# Side-chain substitutions in a minibinder against a bacterial thioesterase domain-containing protein

A surface that mixes hydrophobic and charged groups poses a double problem: a binder must cover the former without stripping water from the latter and leaving them unpaired. The site on this target, a bacterial thioesterase domain-containing protein, presented such a mixture across helices, loops and a strand.

Target sequence: MNTLADQFNARGADALPGHLGLVITHVSPTEVRSELGVKPTTMAPNGFLHAGSVVTLADTSCGYGCVANLPKDATGFTTIELKSNHLGTAREGTIDCVATPVHLGRTTQVWDATVTHRETGKTIALFRCTQMVLYPKA

Starting 89-residue minibinder: GITVKDIKDAMKDYVKEVEKSGEGTEDPRYKEESEKALKTLEKGAEAEAKTKDPEEKKKIMEKIKKLLEEIFRSPVFNDSFLARLMRLQ

This is the structural model for those sequences.
Amino acid sequence: MNTLADQFNARGADALPGHLGLVITHVSPTEVRSELGVKPTTMAPNGFLHAGSVVTLADTSCGYGCVANLPKDATGFTTIELKSNHLGTAREGTIDCVATPVHLGRTTQVWDATVTHRETGKTIALFRCTQMVLYPKA
Amino acid sequence: GITVKDIKDAMKDYVKEVEKSGEGTEDPRYKEESEKALKTLEKGAEAEAKTKDPEEKKKIMEKIKKLLEEIFRSPVFNDSFLARLMRLQ
């Protein structure tokens, strides 16, 4: 069996995460780790990392964490709120994301993520999101 | 470790729940893709059960890993199948 990270990387390969080069490196019920390269395709036109790339890294990681914690009768989730505080940036290298659960309920989950520049250790962003867990209609 | 039979059983449970609820059957490819996946998993589980050669078991699982990558890449199946696979680990 492939690792959980391999499965999620296949999940995103033909979608936005794969397009940006987002790589999931670890998945467990309590933690998702991921990374993204700082390169022209993830940058804003001004030569700094695009805030949307950072949000995609954090949001995708939290979403996969949500899937990893879906109740047995759930069919999926949808993100109903996210917030990102962008505290730093990068012009090169790699940004790392660690997503951890804050609340794992039957109908909602809340996840935090911290994005860090690998080479300097500086905080790039602090992120939180809320997912609504979806169930089959009766 | 996780066997091909375990993966097959998870897919069967998923298909049963989806067809009972109706949620996730709207994609016109669903019926063909689910039947194809189950058939491949069933044949893989039978082959895995019949062999004692560790190298042959490894080859069987590698084929199943490629099938799973195709399934995960496809929008046809919903996240509950991925969640079921995670519970096997």
């Amino acid at each position: 069996m492939n690792t959980l990270a391999d499965q999620f990387n296949a999940r995103g390969a033909d979608a936005l995460p794969g397009h940006l080069g987002l790589v999931i490196t670890h998945v467990s019920p309590t933690e998702v780790r991921s990374e993204l390269g700082v390169k022209p395709t993830t940058m804003a036109p001004n030569g700094f990392l695009h805030a949307g790339s950072v949000v995609t890294l954090a949001d995708t990681s939290c979403g996969y964490g949500c899937v990893a914690n879906l109740p047995k009768d759930a069919t999926g989730f949808t993100t109903i709120e996210l917030k990102s505080n962008h505290l730093g940036t990068a012009r090169e290298g790699t940004i790392d994301c660690v997503a951890t659960p804050v609340h794992l309920g039957r109908t909602t989950q809340v996840w935090d993520a911290t994005v860090t520049h690998r080479e300097t250790g500086k905080t790039i962003a602090l992120f939180r999101c809320t997912q609504m867990v979806l169930y089959p209609k009766a | 470790g996780i066997t091909v039979k375990d993966i097959k059983d998870a897919m069967k449970d998923y298909v049963k729940e989806v067809e009972k609820s109706g949620e996730g059957t709207e994609d016109p490819r669903y019926k063909e893709e689910s039947e194809k996946a189950l058939k491949t998993l069933e044949k893989g589980a039978e082959a895995e059960a019949k062999t004692k050669d560790p190298e042959e078991k490894k080859k069987i699982m590698e084929k199943i890993k490629k099938l799973l990558e195709e399934i995960f890449r496809s929008p046809v199946f919903n996240d509950s199948f991925l969640a079921r696979l995670m519970r096997l680990q």

Each round mutated the template, meaning the best design up to that point. All structures were computed rather than measured, so every binding effect is a prediction.

## Round 1: R73N

Binder Arg73, in helix 3, lay against target Ala13 and formed a salt bridge with Asp14. R73N was predicted to be highly unfavorable for binding. No reliable pose emerged, plausibly because the short, neutral asparagine could not replace the ion pair.

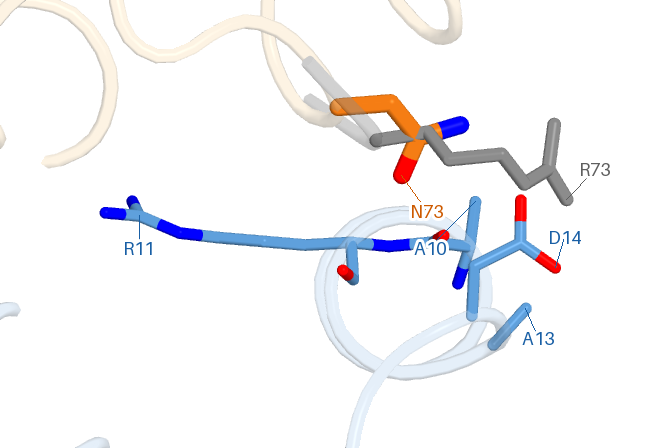
R73N near target Ala10, Arg11, Ala13 and Asp14, with the old side chain gray, the new one orange and target residues blue. Only one of the repeated predictions is pictured each time, with dashes for its possible hydrogen bonds; a bond that most other predictions lack is treated as absent in the text.

## Round 2: D79A

Binder Asp79, in helix 4, formed a salt bridge with target Arg11 and touched Val67. For the D79A variant, expected binding was far weaker than the template's. The binder could not be placed with confidence, probably reflecting loss of the carboxylate.

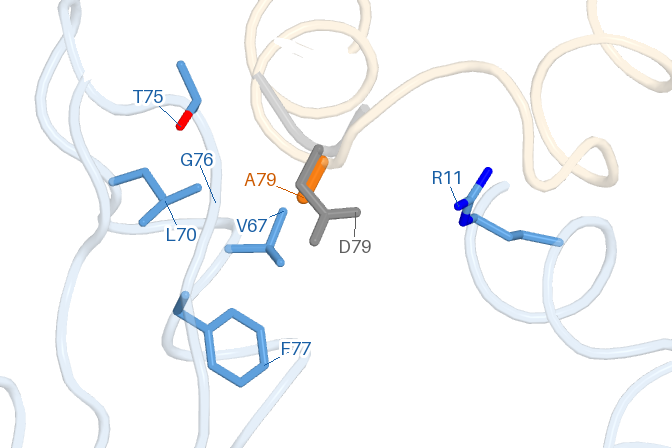
D79A near target Arg11, Val67 and Thr75.

## Round 3: R84Y and L85W

In binder helix 4, Arg84 and Leu85 only grazed target Lys72 and Met1, respectively. Together, R84Y and L85W rendered the modelled binder much less sticky. Its pose was uncertain, and the sparse original contacts did not explain why.

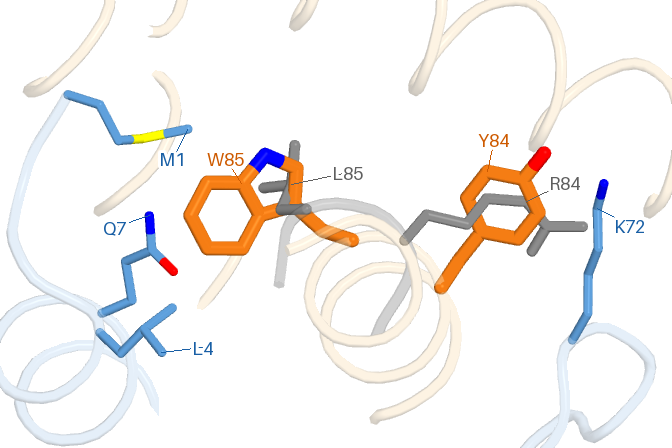
R84Y and L85W, overlaid on the template's pose, near target Met1, Leu4, Gln7 and Lys72.

## Round 4: S21W and F77D

Binder Ser21, in helix 1, brushed target Pro136, while the binder's loop residue Phe77 hydrogen-bonded through its backbone to target Arg11. S21W with F77D was predicted to give a much poorer binder. No dependable complex formed in the model. Added bulk or an altered loop may have been responsible, but neither mutation was tested alone.

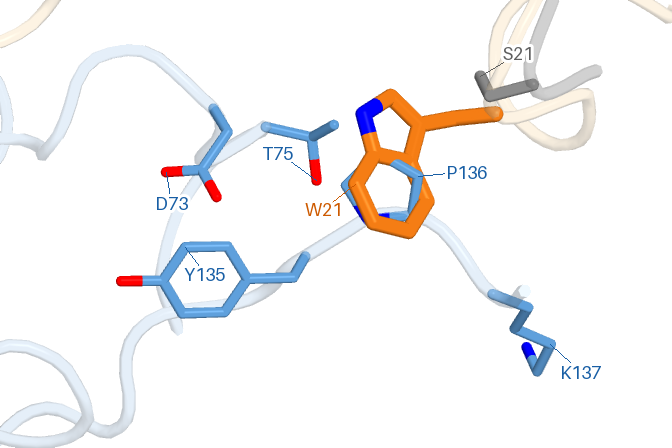
S21W, overlaid on the template's pose, near target Tyr135, Pro136 and Lys137.

## Round 5: K65N

Binder Lys65, in helix 3, rested against target Met1 and Asn2. With K65N, predicted binding improved, and the variant became the template. Asn65 kept both contacts and added hydrogen bonds to target Asn2, including its backbone. The compact amide apparently suited this polar chain end.

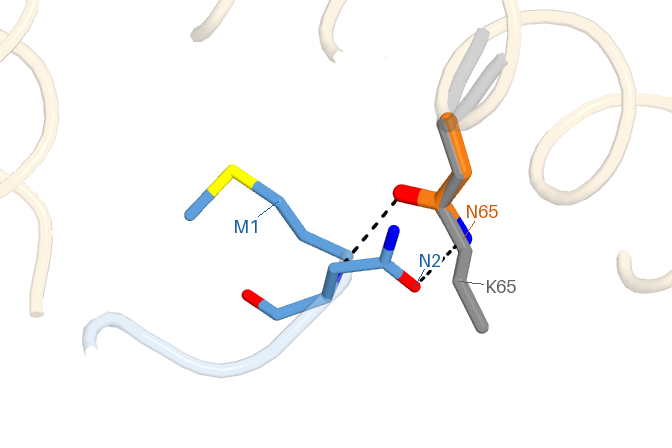
K65N beside target Met1 and Asn2.

## Round 6: D79S

Binder Asp79 still paired with target Arg11 and touched Val67. In the model, D79S appeared to leave the design worse at binding. Ser79 retained the Val67 contact without the salt bridge, and binder Ser74 and Phe77 lost their backbone hydrogen bonds to Arg11. The aspartate may have held that arginine in place for the loop.

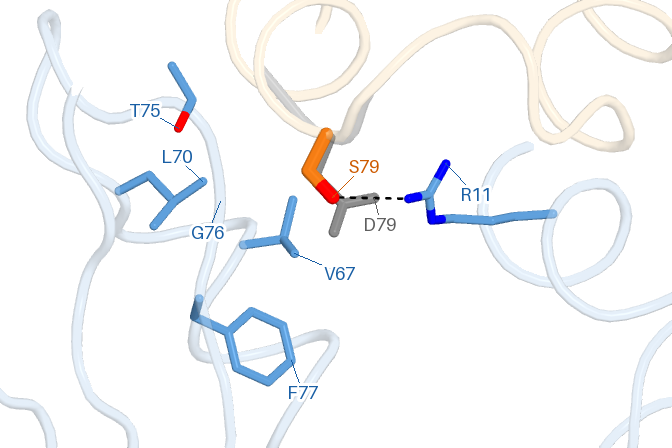
D79S near target Arg11, Val67 and Leu70.

## Round 7: D79F

D79F exchanged the same salt-bridging binder aspartate for an aromatic ring. The mutation was computed to be unfavorable for binding. Phe79 contacted the target's Arg11, Val67 and Phe77, but this broader packing apparently could not repay the lost charge pairing.

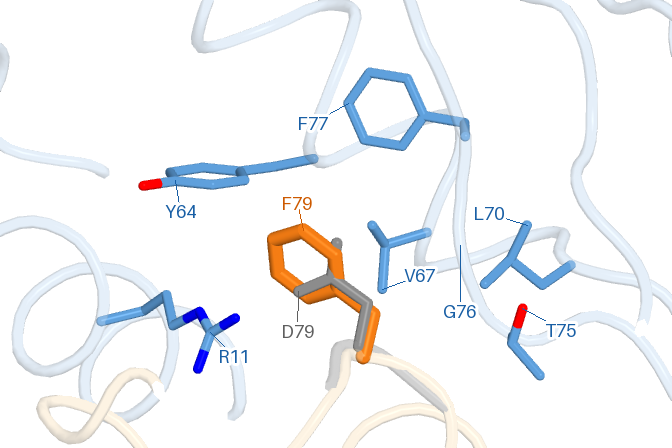
D79F among target Arg11, Tyr64, Val67 and Phe77.

## Round 8: R87P

Binder Arg87, in helix 4, hydrogen-bonded to the backbone of target Leu70 and lay against Lys72. The R87P variant was expected to bind far more weakly than the template. It yielded no trustworthy pose. Proline could not donate that hydrogen bond and may also have distorted the helix.

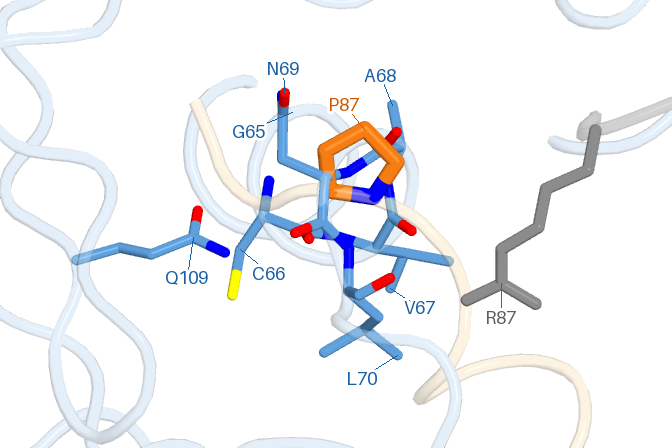
R87P, overlaid on the template's pose, near target Val67, Ala68, Asn69 and Leu70.

## Round 9: N78M

Binder Asn78, in the loop before helix 4, made only glancing contact with target Arg11 and Thr75. N78M made the binder much less adherent in the prediction. Its placement was unresolved. Asparagine often caps the start of a helix, so a structural role was possible, although the contacts did not establish one.

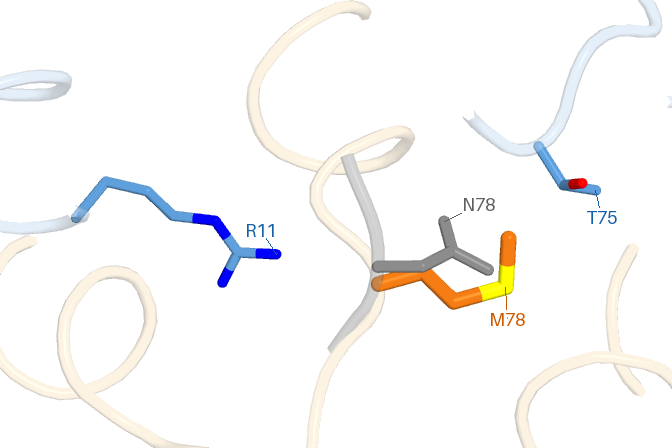
N78M, overlaid on the template's pose, near target Arg11 and Thr75.

## Round 10: N65Q

Binder Asn65 touched target Met1 and hydrogen-bonded to Asn2. N65Q was predicted to be roughly neutral, and the template was kept. Gln65 touched only Met1, which binder Leu68 no longer reached. The hydrogen bonds thus seemed dispensable, and the earlier gain may have owed more to replacing lysine with a neutral amide.

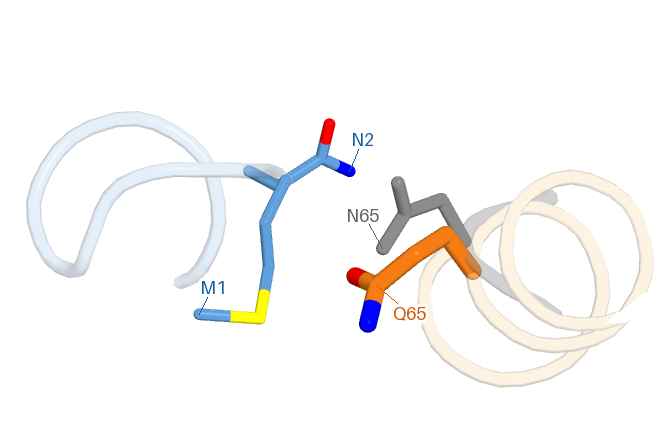
N65Q beside target Met1 and Asn2.

## Round 11: M86I

Binder Met86, in helix 4, sat against target Leu4 and Ala68. With M86I, computed binding improved over the template, and the mutation was carried forward. Ile86 kept those partners and also reached target Phe8 and Val67, suggesting that a branched, less flexible side chain fitted this hydrophobic patch more closely.

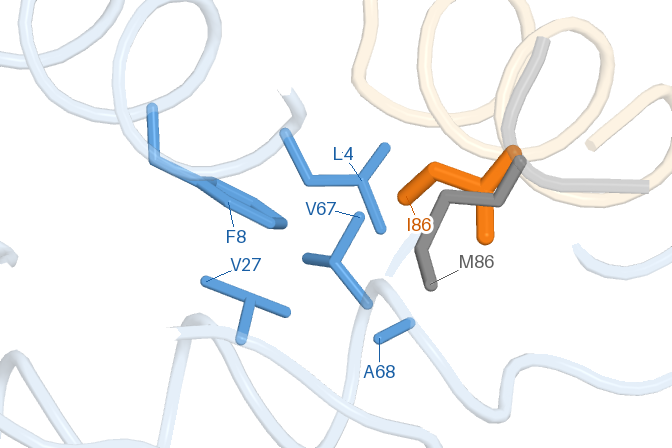
M86I among target Leu4, Phe8, Val67 and Ala68.

## Round 12: N78Y

In the new template, binder Asn78 still only skimmed target Arg11 and Thr75. N78Y appeared to leave the modelled design far worse at binding. Tyr78 made the same faint contacts, which therefore offered no explanation. As with methionine, a larger residue may have disturbed the turn into helix 4.

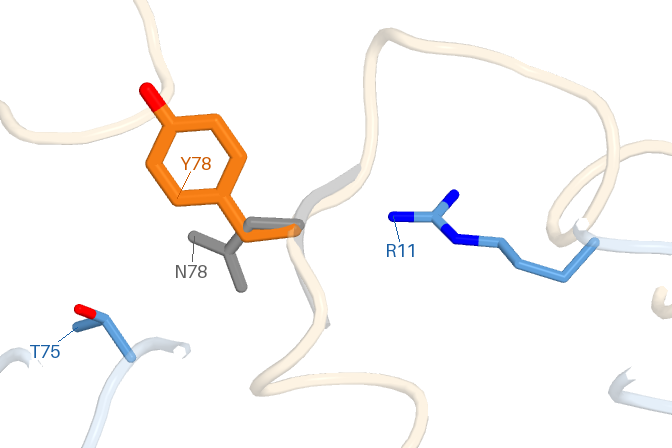
N78Y near target Arg11 and Thr75.

## Round 13: R73M

Binder Arg73 remained salt-bridged to target Asp14. R73M was predicted to be strongly unfavorable for binding. Met73 found no steady partner, and neighboring Phe72 lost its contacts with target Ala10 and, through its backbone, Arg11. Gains elsewhere, including at target Thr75, apparently could not offset the missing charge.

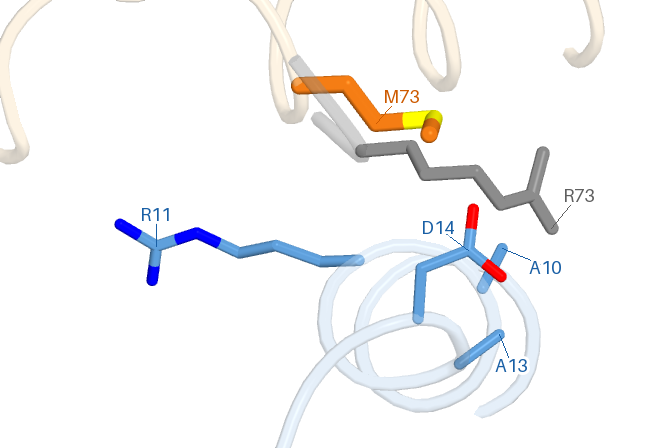
R73M near target Ala10, Arg11 and Asp14.

## Round 14: R73K

R73K replaced the binder arginine paired with target Asp14 by another cation. Binding was expected to be weaker than the template's. Lys73 merely brushed target Ala10, Arg11 and Asp14, and binder Ser74 lost its hydrogen bond to Arg11, although binder Asp13 gained a salt bridge to target Lys72. Arginine's reach and forked guanidinium group probably mattered alongside its charge.

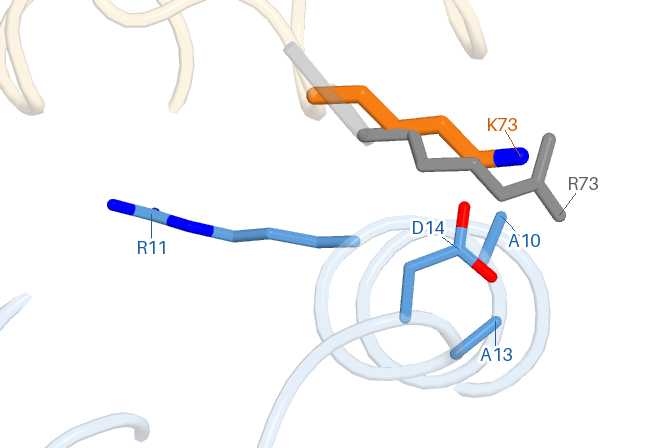
R73K near target Ala10, Arg11 and Asp14.

## Round 15: R73E

R73E reversed the charge of the binder residue paired with target Asp14. It rendered the modelled binder less sticky. Glu73 only grazed target Ala10, and binder Ile7 and Asn65 lost contact with target Met1. Repulsion was plausible, but the neutral replacements had suffered larger drops, so loss of arginine seemed the better common explanation.

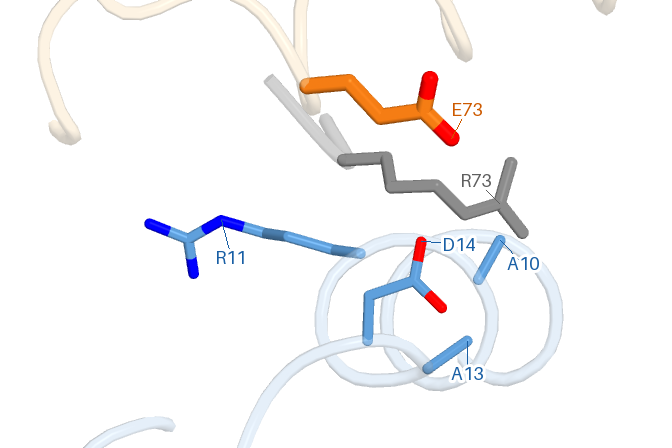
R73E near target Ala10, Ala13 and Asp14.

## Round 16: E69L and F81L

Binder Glu69, in helix 3, hydrogen-bonded to target Asn2 and touched Ala10, whereas binder Phe81, in helix 4, had no persistent target contact. E69L with F81L was predicted to give a better binder, and both were retained. Leu69 lay across target Asn2, Asp6, Gln7 and Ala10, while Leu81 made no steady contact. Binder Asp79 gained a backbone hydrogen bond to target Thr75, and binder Asn65 now bonded to Asn2 through its own backbone instead. Broader packing and removal of a negative charge near Asp6 may have helped, but the two mutations' effects could not be separated.

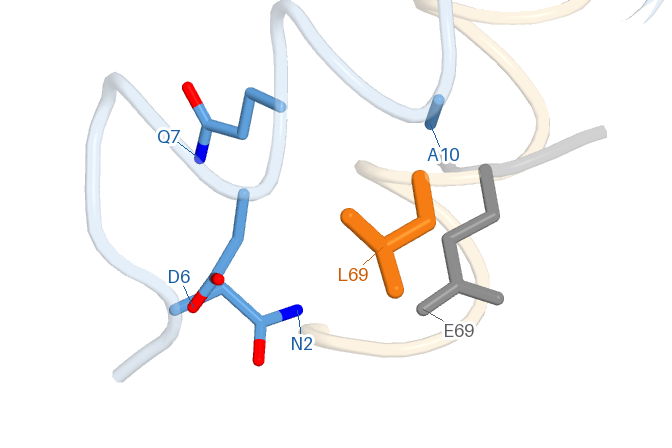
E69L against target Asn2, Asp6, Gln7 and Ala10.

## The combined design: K65N, E69L, F81L and M86I

The best design of the series had a confidently modelled interface and was predicted to bind far better than the start.

Final sequence: GITVKDIKDAMKDYVKEVEKSGEGTEDPRYKEESEKALKTLEKGAEAEAKTKDPEEKKKIMEKINKLLLEIFRSPVFNDSLLARLIRLQ

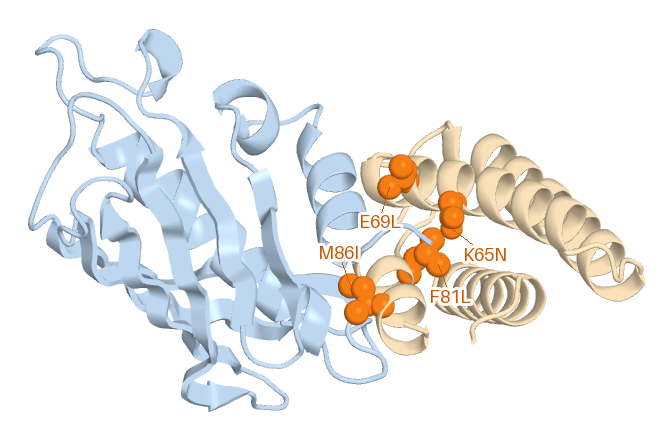
The final complex, with the target pale blue, the binder pale orange and side chains differing from the start as orange spheres.

## What the target asked of a binder

The predictions favored two charged anchors on the binder: Arg73 opposite target Asp14, and Asp79 opposite target Arg11. Every replacement tried at either position fared worse, even lysine for arginine. Around these anchors, they favored isoleucine at binder position 86 against target Leu4, Phe8 and Ala68, a neutral amide at 65 beside the target's N-terminus, and leucines at 69 and 81, tested only together.

The models also argued for keeping binder Asn78 and Arg87, avoiding bulky residues at the former and proline at the latter, and against the pairs R84Y with L85W and S21W with F77D. Light contact with the target did not mean that a position was free to change.